The starting design is a 63-residue helical minibinder that lays its second helix across a largely helical face of its target, a TetR family transcriptional regulator.

Target sequence: MQTSDRIIEAATRLIKKKGYRGVSTKAIATEAKVNESTIFRQFGSKQGILEAIIERHSDIPQFEKLLKEDATDNPEVDLLNVSQQYRLFFHKNADIILIGIRDKGMLPELDRVLADPPVKLHSLLVEYFERLQKKKVIARQDERLAAMTFLSMCYGFQMSELIHRQYQSQLVTEEEFYKHSVSLFVKGILSQS

Starting binder: SEKEKIIKLLKNALEIIENTDDKDIKLLVYYIAAGIAYSYIEFSDDTDNKEIEDLIDKMFSKL

The predicted pose of the binder on its target:
């Protein structure tokens, strides 16, 4: 395992346990079994470590593969696959997402770093919808708004499950929600404006 | 403001949820509106989110 990987893993564990503000580079160095100078040389700062954690856990390469290399250009199939990857991404990162909300406003840099994966995923979806529109697979529409609508649907469900966990599972399963909601969304983007 | 637009959106979503008999439409409207609201809460500079949070909870209670 590379030294940078050990530092990222140690920082992830400590941040999940203590929050971003509650973790020092010295504590990370001790947990990763490296000198603190190694952290500063490789990452520059605690913020640099957070940026690396977020990039490593963003699943952007997986989303890109689903929307480009492995895309069928059938949006019912492709967007269902994206929604399933989004579910995995959200479950993996739920603790970090909640920490970002708890610590919001305390460190402007934290808020900006946490916004990066949603912005990148939105851009990938815009490119996907633009390609499908050029191929006339979907109707002409505002691709940026379509991407935002799809992501809002996924995020709203996952956040509600996280916050209202006990009650939400009695309303609808994740599988039922995504299968049904993706189908409805796709029918909407196939329609004339 | 952006906050006022979010609150108006949530109030409109709540009205739709309260006045439809279609459970699928209730769920879809809620999750889209909640996603927009949670994105505002997570990524805006605004730290006073009680009204938005109360509206989210109220919509959820009507599902």
């Amino acid at each position: 395992m590379q030294t940078s990987d050990r530092i990222i893993e140690a920082a992830t564990r400590l941040i999940k346990k203590k929050g971003y503000r509650g973790v020092s580079t010295k504590a990370i160095a001790t947990e990763a079994k490296v000198n603190e100078s190694t952290i500063f040389r490789q990452f520059g700062s605690k913020q640099g470590i957070l940026e690396a954690i977020i990039e490593r856990h963003s699943d952007i390469p997986q989303f890109e593969k689903l929307l480009k290399e492995d895309a069928t250009d059938n949006p019912e199939v492709d967007l269902l696959n994206v929604s399933q990857q989004y579910r995995l991404f959200f479950h993996k990162n739920a603790d970090i997402i909640l920490i970002g909300i708890r610590d919001k406003g305390m460190l402007p840099e934290l808020d900006r770093v946490l916004a990066d994966p949603p912005v990148k995923l939105h851009s990938l979806l815009v490119e996907y919808f633009e390609r499908l529109q050029k191929k006339k697979v979907i109707a002409r529409q505002d691709e940026r708004l379509a991407a935002m609508t799809f992501l809002s649907m996924c995020y709203g469900f996952q956040m509600s499950e996280l916050i209202h966990r006990q009650y939400q599972s009695q309303l609808v399963t994740e599988e039922e929600f995504y299968k049904h909601s993706v189908s409805l969304f796709v029918k909407g983007i196939l329609s004339q404006s | 403001s952006e906050k006022e637009k979010i609150i108006k959106l949530l109030k409109n979503a709540l009205e739709i949820i309260e006045n439809t008999d279609d459970k699928d439409i209730k769920l879809l409207v809620y999750y889209i509106a909640a996603g927009i609201a949670y994105s505002y809460i997570e990524f805006s500079d605004d730290t006073d989110n009680k009204e938005i949070e109360d509206l989210i909870d109220k919509m959820f209670s009507k599902l």

On binder helix 2, L28 and I32 rest against target M153. Y31 lies among target G156, F157, S160 and F177 and hydrogen-bonds to Q168, while Y38 covers Y155, M159 and I163. E42 hydrogen-bonds to target Y155, and the binder backbone nearby bonds to K104. From helix 3, F60 meets target H164, Y167, Q168 and L171.

Every structure and outcome here comes from computational prediction, and none has been measured. Each candidate is built on, and compared with, the best design so far, the incumbent. Residues numbered up to 63 are the binder's, and all higher numbers are the target's.

The first candidate, A34K with D46T, is predicted to be harmful and is dropped. A34 only grazes target G156 and S160, and D46 bonds to K104 through its backbone. The candidate has no reliable placement on the target. Lysine may be too long for the space at 34, but either replacement could be responsible.

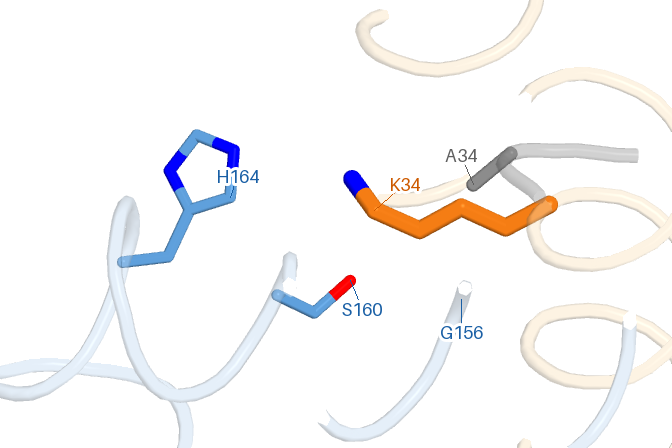
A34K beside target G156, S160 and H164, with the old side chain gray, the new one orange and target residues blue. Throughout, dashed lines are the polar contacts of just the one model drawn; some don't hold up in repeat predictions, and the text doesn't count them.

With D24L and G35F, computed binding goes down and the incumbent stays. D24 brushes target H180, and G35 sits close to S152, Y155 and G156. No dependable arrangement emerges for the new complex. A phenyl ring plausibly crowds a spot where glycine lets the helices approach, though it is not tested apart from D24L.

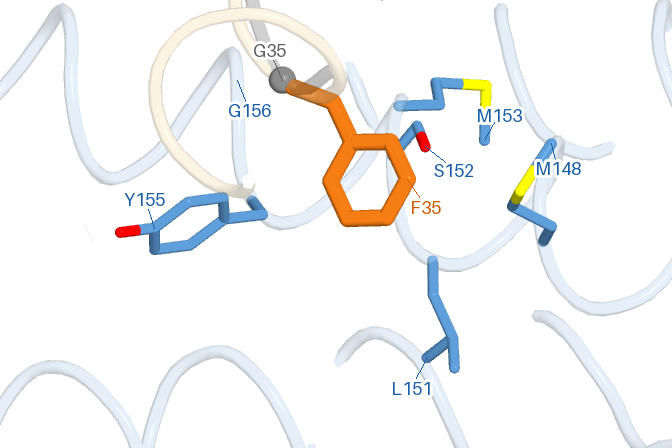
G35F, laid onto the earlier design's pose, with target S152, M153, Y155 and G156.

L27Q alone is predicted to be harmless, with no gain, and is not adopted. The helix 2 leucine has no consistent partner, and glutamine just reaches target L171 and V172. This edge position apparently tolerates a polar side chain.

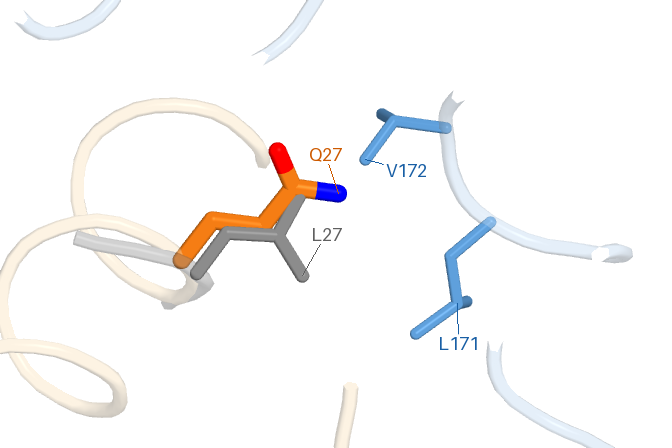
L27Q near target L171 and V172.

Pairing L27Q with E42Q is expected to help, and this candidate becomes the incumbent. Q27 now settles against target V172, while Q42 keeps the glutamate's contact with I101 and hydrogen bond to Y155. Since L27Q alone makes no difference, the gain points to E42Q, at least in this pairing. A neutral amide may sit more comfortably than a charge beside the isoleucine.

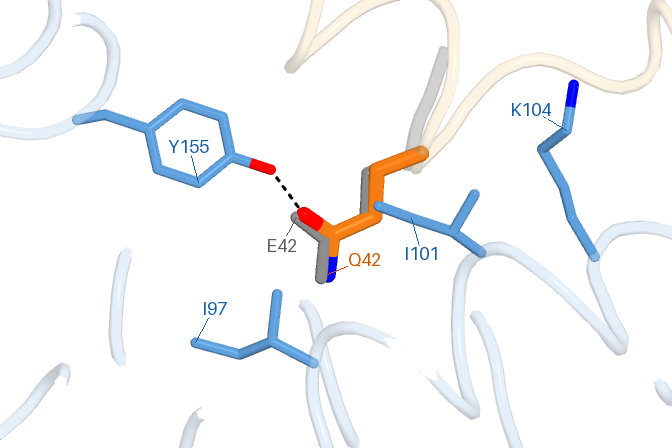
E42Q among target I97, I101, K104 and Y155.

E53W sends computed binding up and is carried forward. The glutamate on helix 3 makes no lasting contact, whereas tryptophan reaches target I101 and I163. Y38 also gains contact with G156 and a hydrogen bond to S160, although the backbone bonds from I41 and D46 to K104 are lost. Covering nonpolar surface with a large ring likely outweighs that loss.

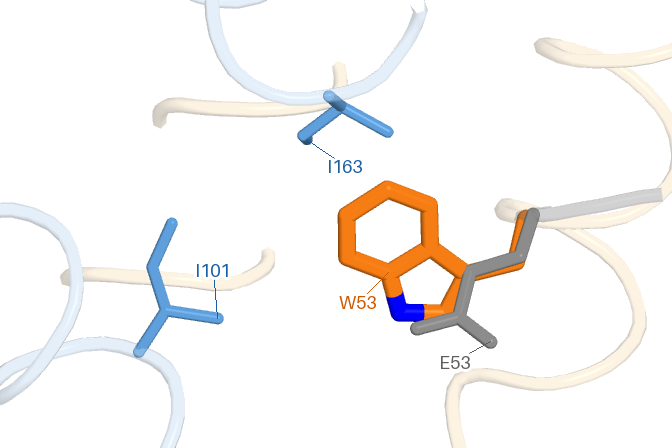
E53W with target I101 and I163.

S39G with D57M is expected to hurt, so neither is kept. Position 39 skims target Y155 as either serine or glycine, and methionine lies more fully against H164 than the aspartate does. The added contact evidently does not ensure a better design, and the cause of the decline is unclear.

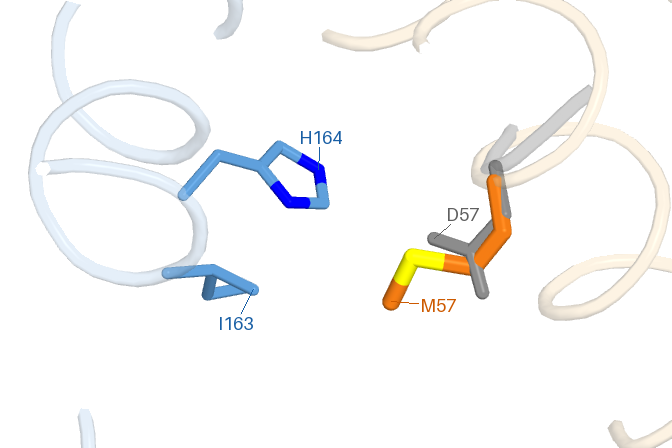
D57M beside target I163 and H164.

Combining D24R with S39G is predicted to be harmful, and the incumbent holds. D24, early in helix 2, lightly touches target H180 and L184, while arginine leans firmly on H180. G39 remains at the margin of Y155. Glycine can destabilize a helix, but these contacts do not explain the result.

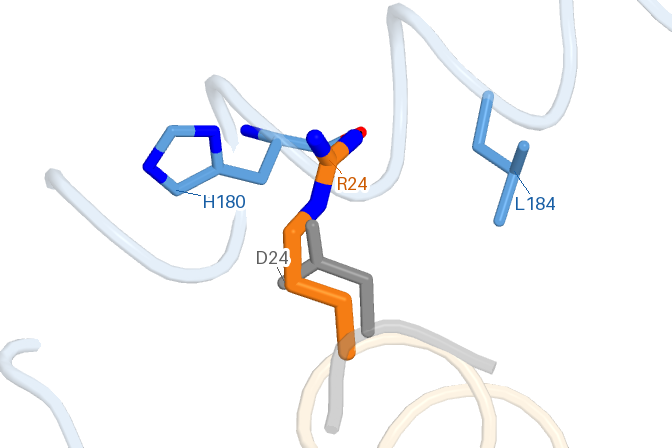
D24R near target H180 and L184.

For D24R with M59A, computed binding goes up sharply, making this the new incumbent. R24 again lies against target H180, and Q27 gains a hydrogen bond to the same histidine. Y30 and Y38 lose their hydrogen bonds to S160, though Y38 now rests against it. Position 59 has no regular target partner before or after, so any effect of alanine is probably indirect. Given the previous candidate, arginine cannot take the credit alone.

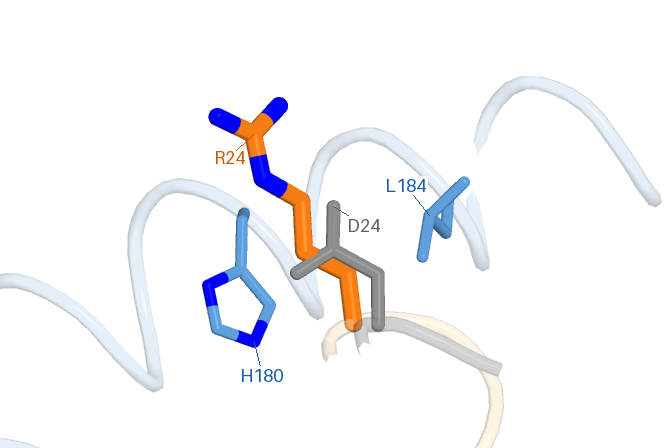
D24R with target H180 and L184.

Y31N with S44H is expected to hurt badly and is set aside. Asparagine keeps target G156, F157 and F177 and bonds to the F157 backbone, but gives up the tyrosine's contacts with S160 and Q168, including the hydrogen bond. The Q27 bond to H180 also disappears. Loop position 44 keeps its backbone bond to K104, so the underfilled site at 31 is the likelier cause.

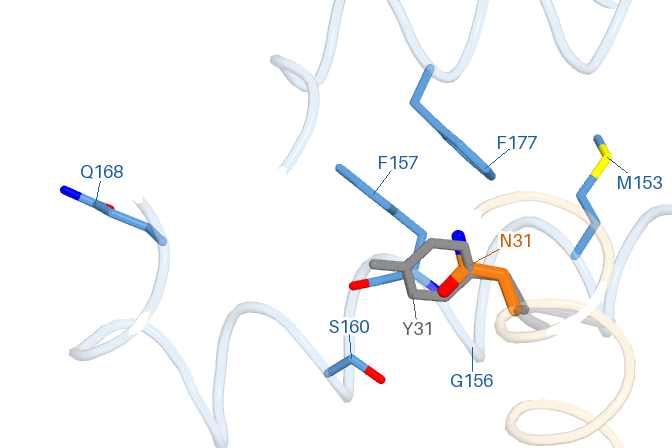
Y31N among target G156, F157, S160, Q168 and F177.

Computed binding goes down steeply with I41E and D57P, and both are discarded. I41 sits at the fringe of target I101 and K104, and glutamate gains a backbone bond to K104. Proline loses the light touch on H164. Elsewhere, Q27 loses its bond to H180, Y38 leaves S160 and F43 leaves L114. Proline may distort helix 3, although the new charge at 41 could also contribute.

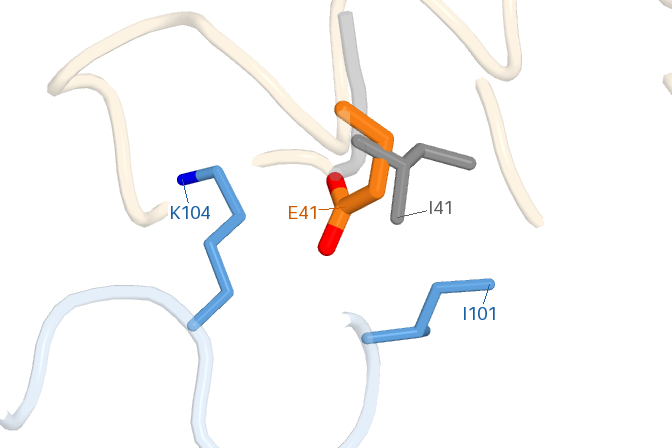
I41E beside target I101 and K104.

Y31I with I32H is predicted to be very harmful and goes no further. In the incumbent, Y31 spans the site from target G156 to Q168 and F177, and I32 contacts T149 and M153. The candidate cannot be positioned with confidence. Losing the tyrosine ring and putting a polar group against methionine are both plausible causes.

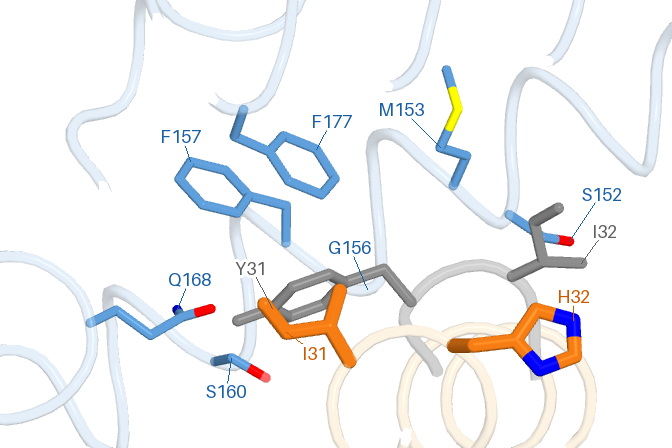
Y31I and I32H with target M153, G156, F157, Q168 and F177.

L28G with I36T is expected to hurt severely, leaving the incumbent in place. L28 nestles against target M153 and L184, while I36 only brushes S152. The new complex has no trustworthy orientation. Glycine removes a hydrophobic side chain from the interface, and both replacements may weaken helix 2.

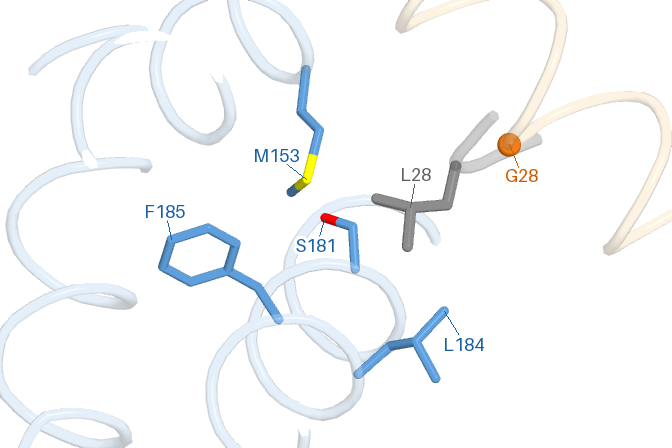
L28G near target M153, S181, L184 and F185.

Together, S39G and N49P are predicted to be helpful, and both join the incumbent. G39 still skims target Y155, and loop position 49 stays clear of the target, but D57 gains a hydrogen bond to H164. Proline may stiffen the loop and help position helix 3. S39G also appears in less favorable candidates, so its own contribution remains uncertain.

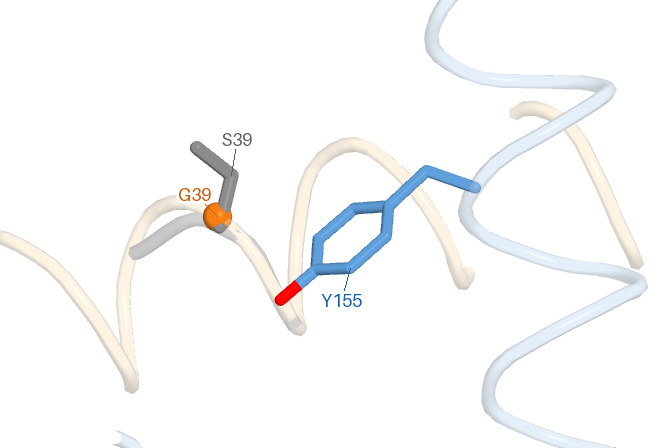
S39G beside target Y155.

Y38H takes computed binding down and is not retained. Tyrosine covers target Y155, G156, M159 and I163, while histidine keeps only Y155 and M159. As the sole replacement, it suggests that this mostly nonpolar patch favors the larger, less polar ring.

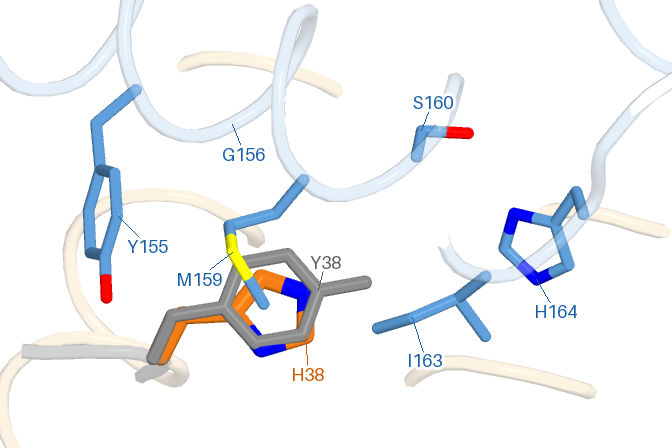
Y38H with target Y155, G156, M159 and I163.

Y31I with Y38V is predicted to be strongly harmful, so the incumbent stands. The tyrosines flank target G156, with Y31 extending to F177 and Y38 to I163. Without them, no credible binding arrangement is found. Short, branched side chains probably cannot cover the same surface.

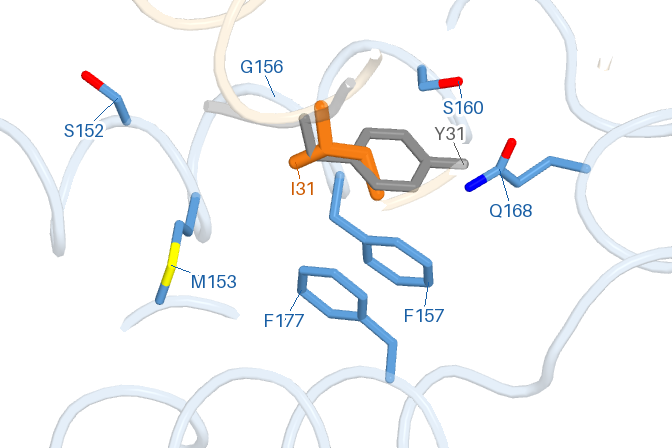
Y31I among target G156, F157, S160, Q168 and F177.

Y31F with F43Y is expected to hurt a great deal and is dropped. F31 keeps the ring contacts with target G156, F157, S160 and F177 but loses Q168 and its hydrogen bond. Y43 keeps A115 but loses L114. Y30 regains its bond to S160. The hydroxyl may be valuable at 31, unwelcome at 43, or both.

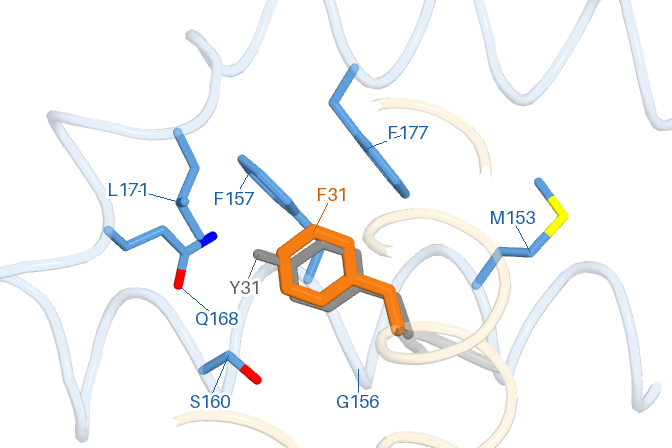
Y31F with target G156, F157, S160, Q168 and F177.

With L28Y and Q42H, computed binding goes down a long way, and neither is adopted. Y28 adds target S181 and F185 to the leucine's M153 and L184. H42 adds I97 while keeping I101 and the bond to Y155. F43, however, loses L114. The bulkier rings may displace helix 2, but the contacts offer no clear explanation.

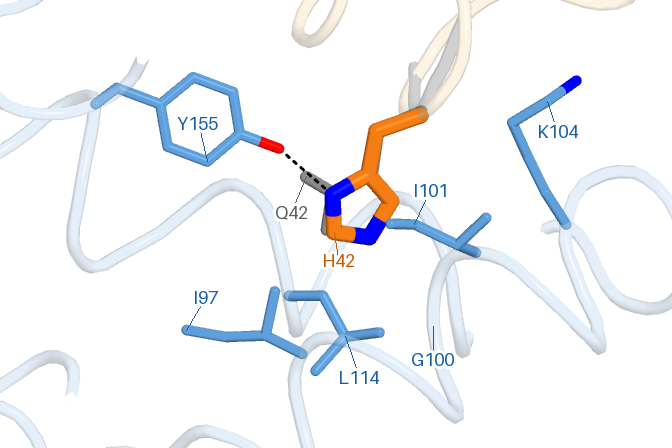
Q42H among target I97, I101, L114 and Y155.

I32L with I41L is predicted to be markedly harmful, and the incumbent is unchanged. L32 keeps target M153 but loses T149, and L41 loses the faint contact with I101 while still brushing K104. Y30 again bonds to S160. Leucine matches isoleucine in size, so side-chain shape probably matters at one or both positions.

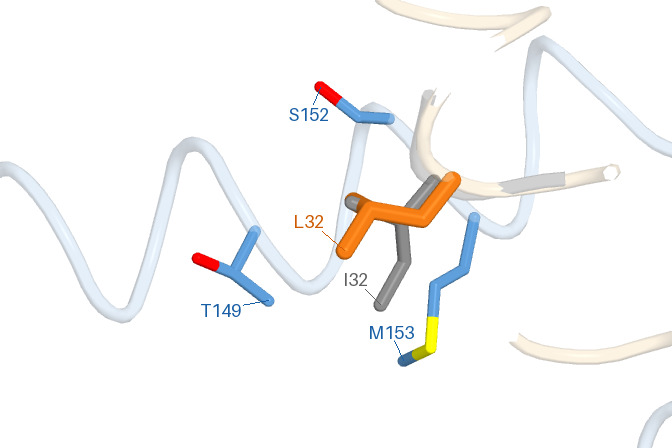
I32L beside target T149, S152 and M153.

The best design overall carries D24R, L27Q, S39G, E42Q, N49P, E53W and M59A. Its modelled interface is confident, and its predicted binding is far better than that of the starting design.

Final binder: SEKEKIIKLLKNALEIIENTDDKRIKQLVYYIAAGIAYGYIQFSDDTDPKEIWDLIDKAFSKL

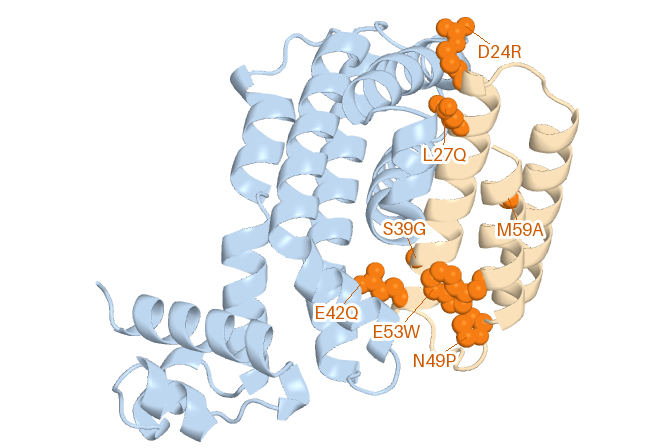
The whole final complex, with the target pale blue, the binder pale orange and side chains that differ from the start as orange spheres.

Against this target, the predictions favor a helix that lays tyrosines on either side of G156. Y31 supplies a ring for F157 and F177 and a hydroxyl for Q168, while Y38 covers Y155, M159 and I163. Aliphatic L28 and I32 suit the surface around target M153, and F43 suits L114 and A115. Position 42 favors a neutral amide that can bond to Y155. From helix 3, a large aromatic at 53 contacts I163, D57 bonds to H164, and F60 lies against Y167 and L171. At the edge, R24 and Q27 fit beside target H180 and V172.

The predictions argue against shrinking either central tyrosine. With less certainty, because the replacements come in pairs, they also disfavor bulk at 34 or 35, glycine or tyrosine at 28, proline within helix 3, and even conservative swaps at 32, 41 or 43. Extra contacts alone are a poor guide, and the bond from Y30 to target S160 appears dispensable.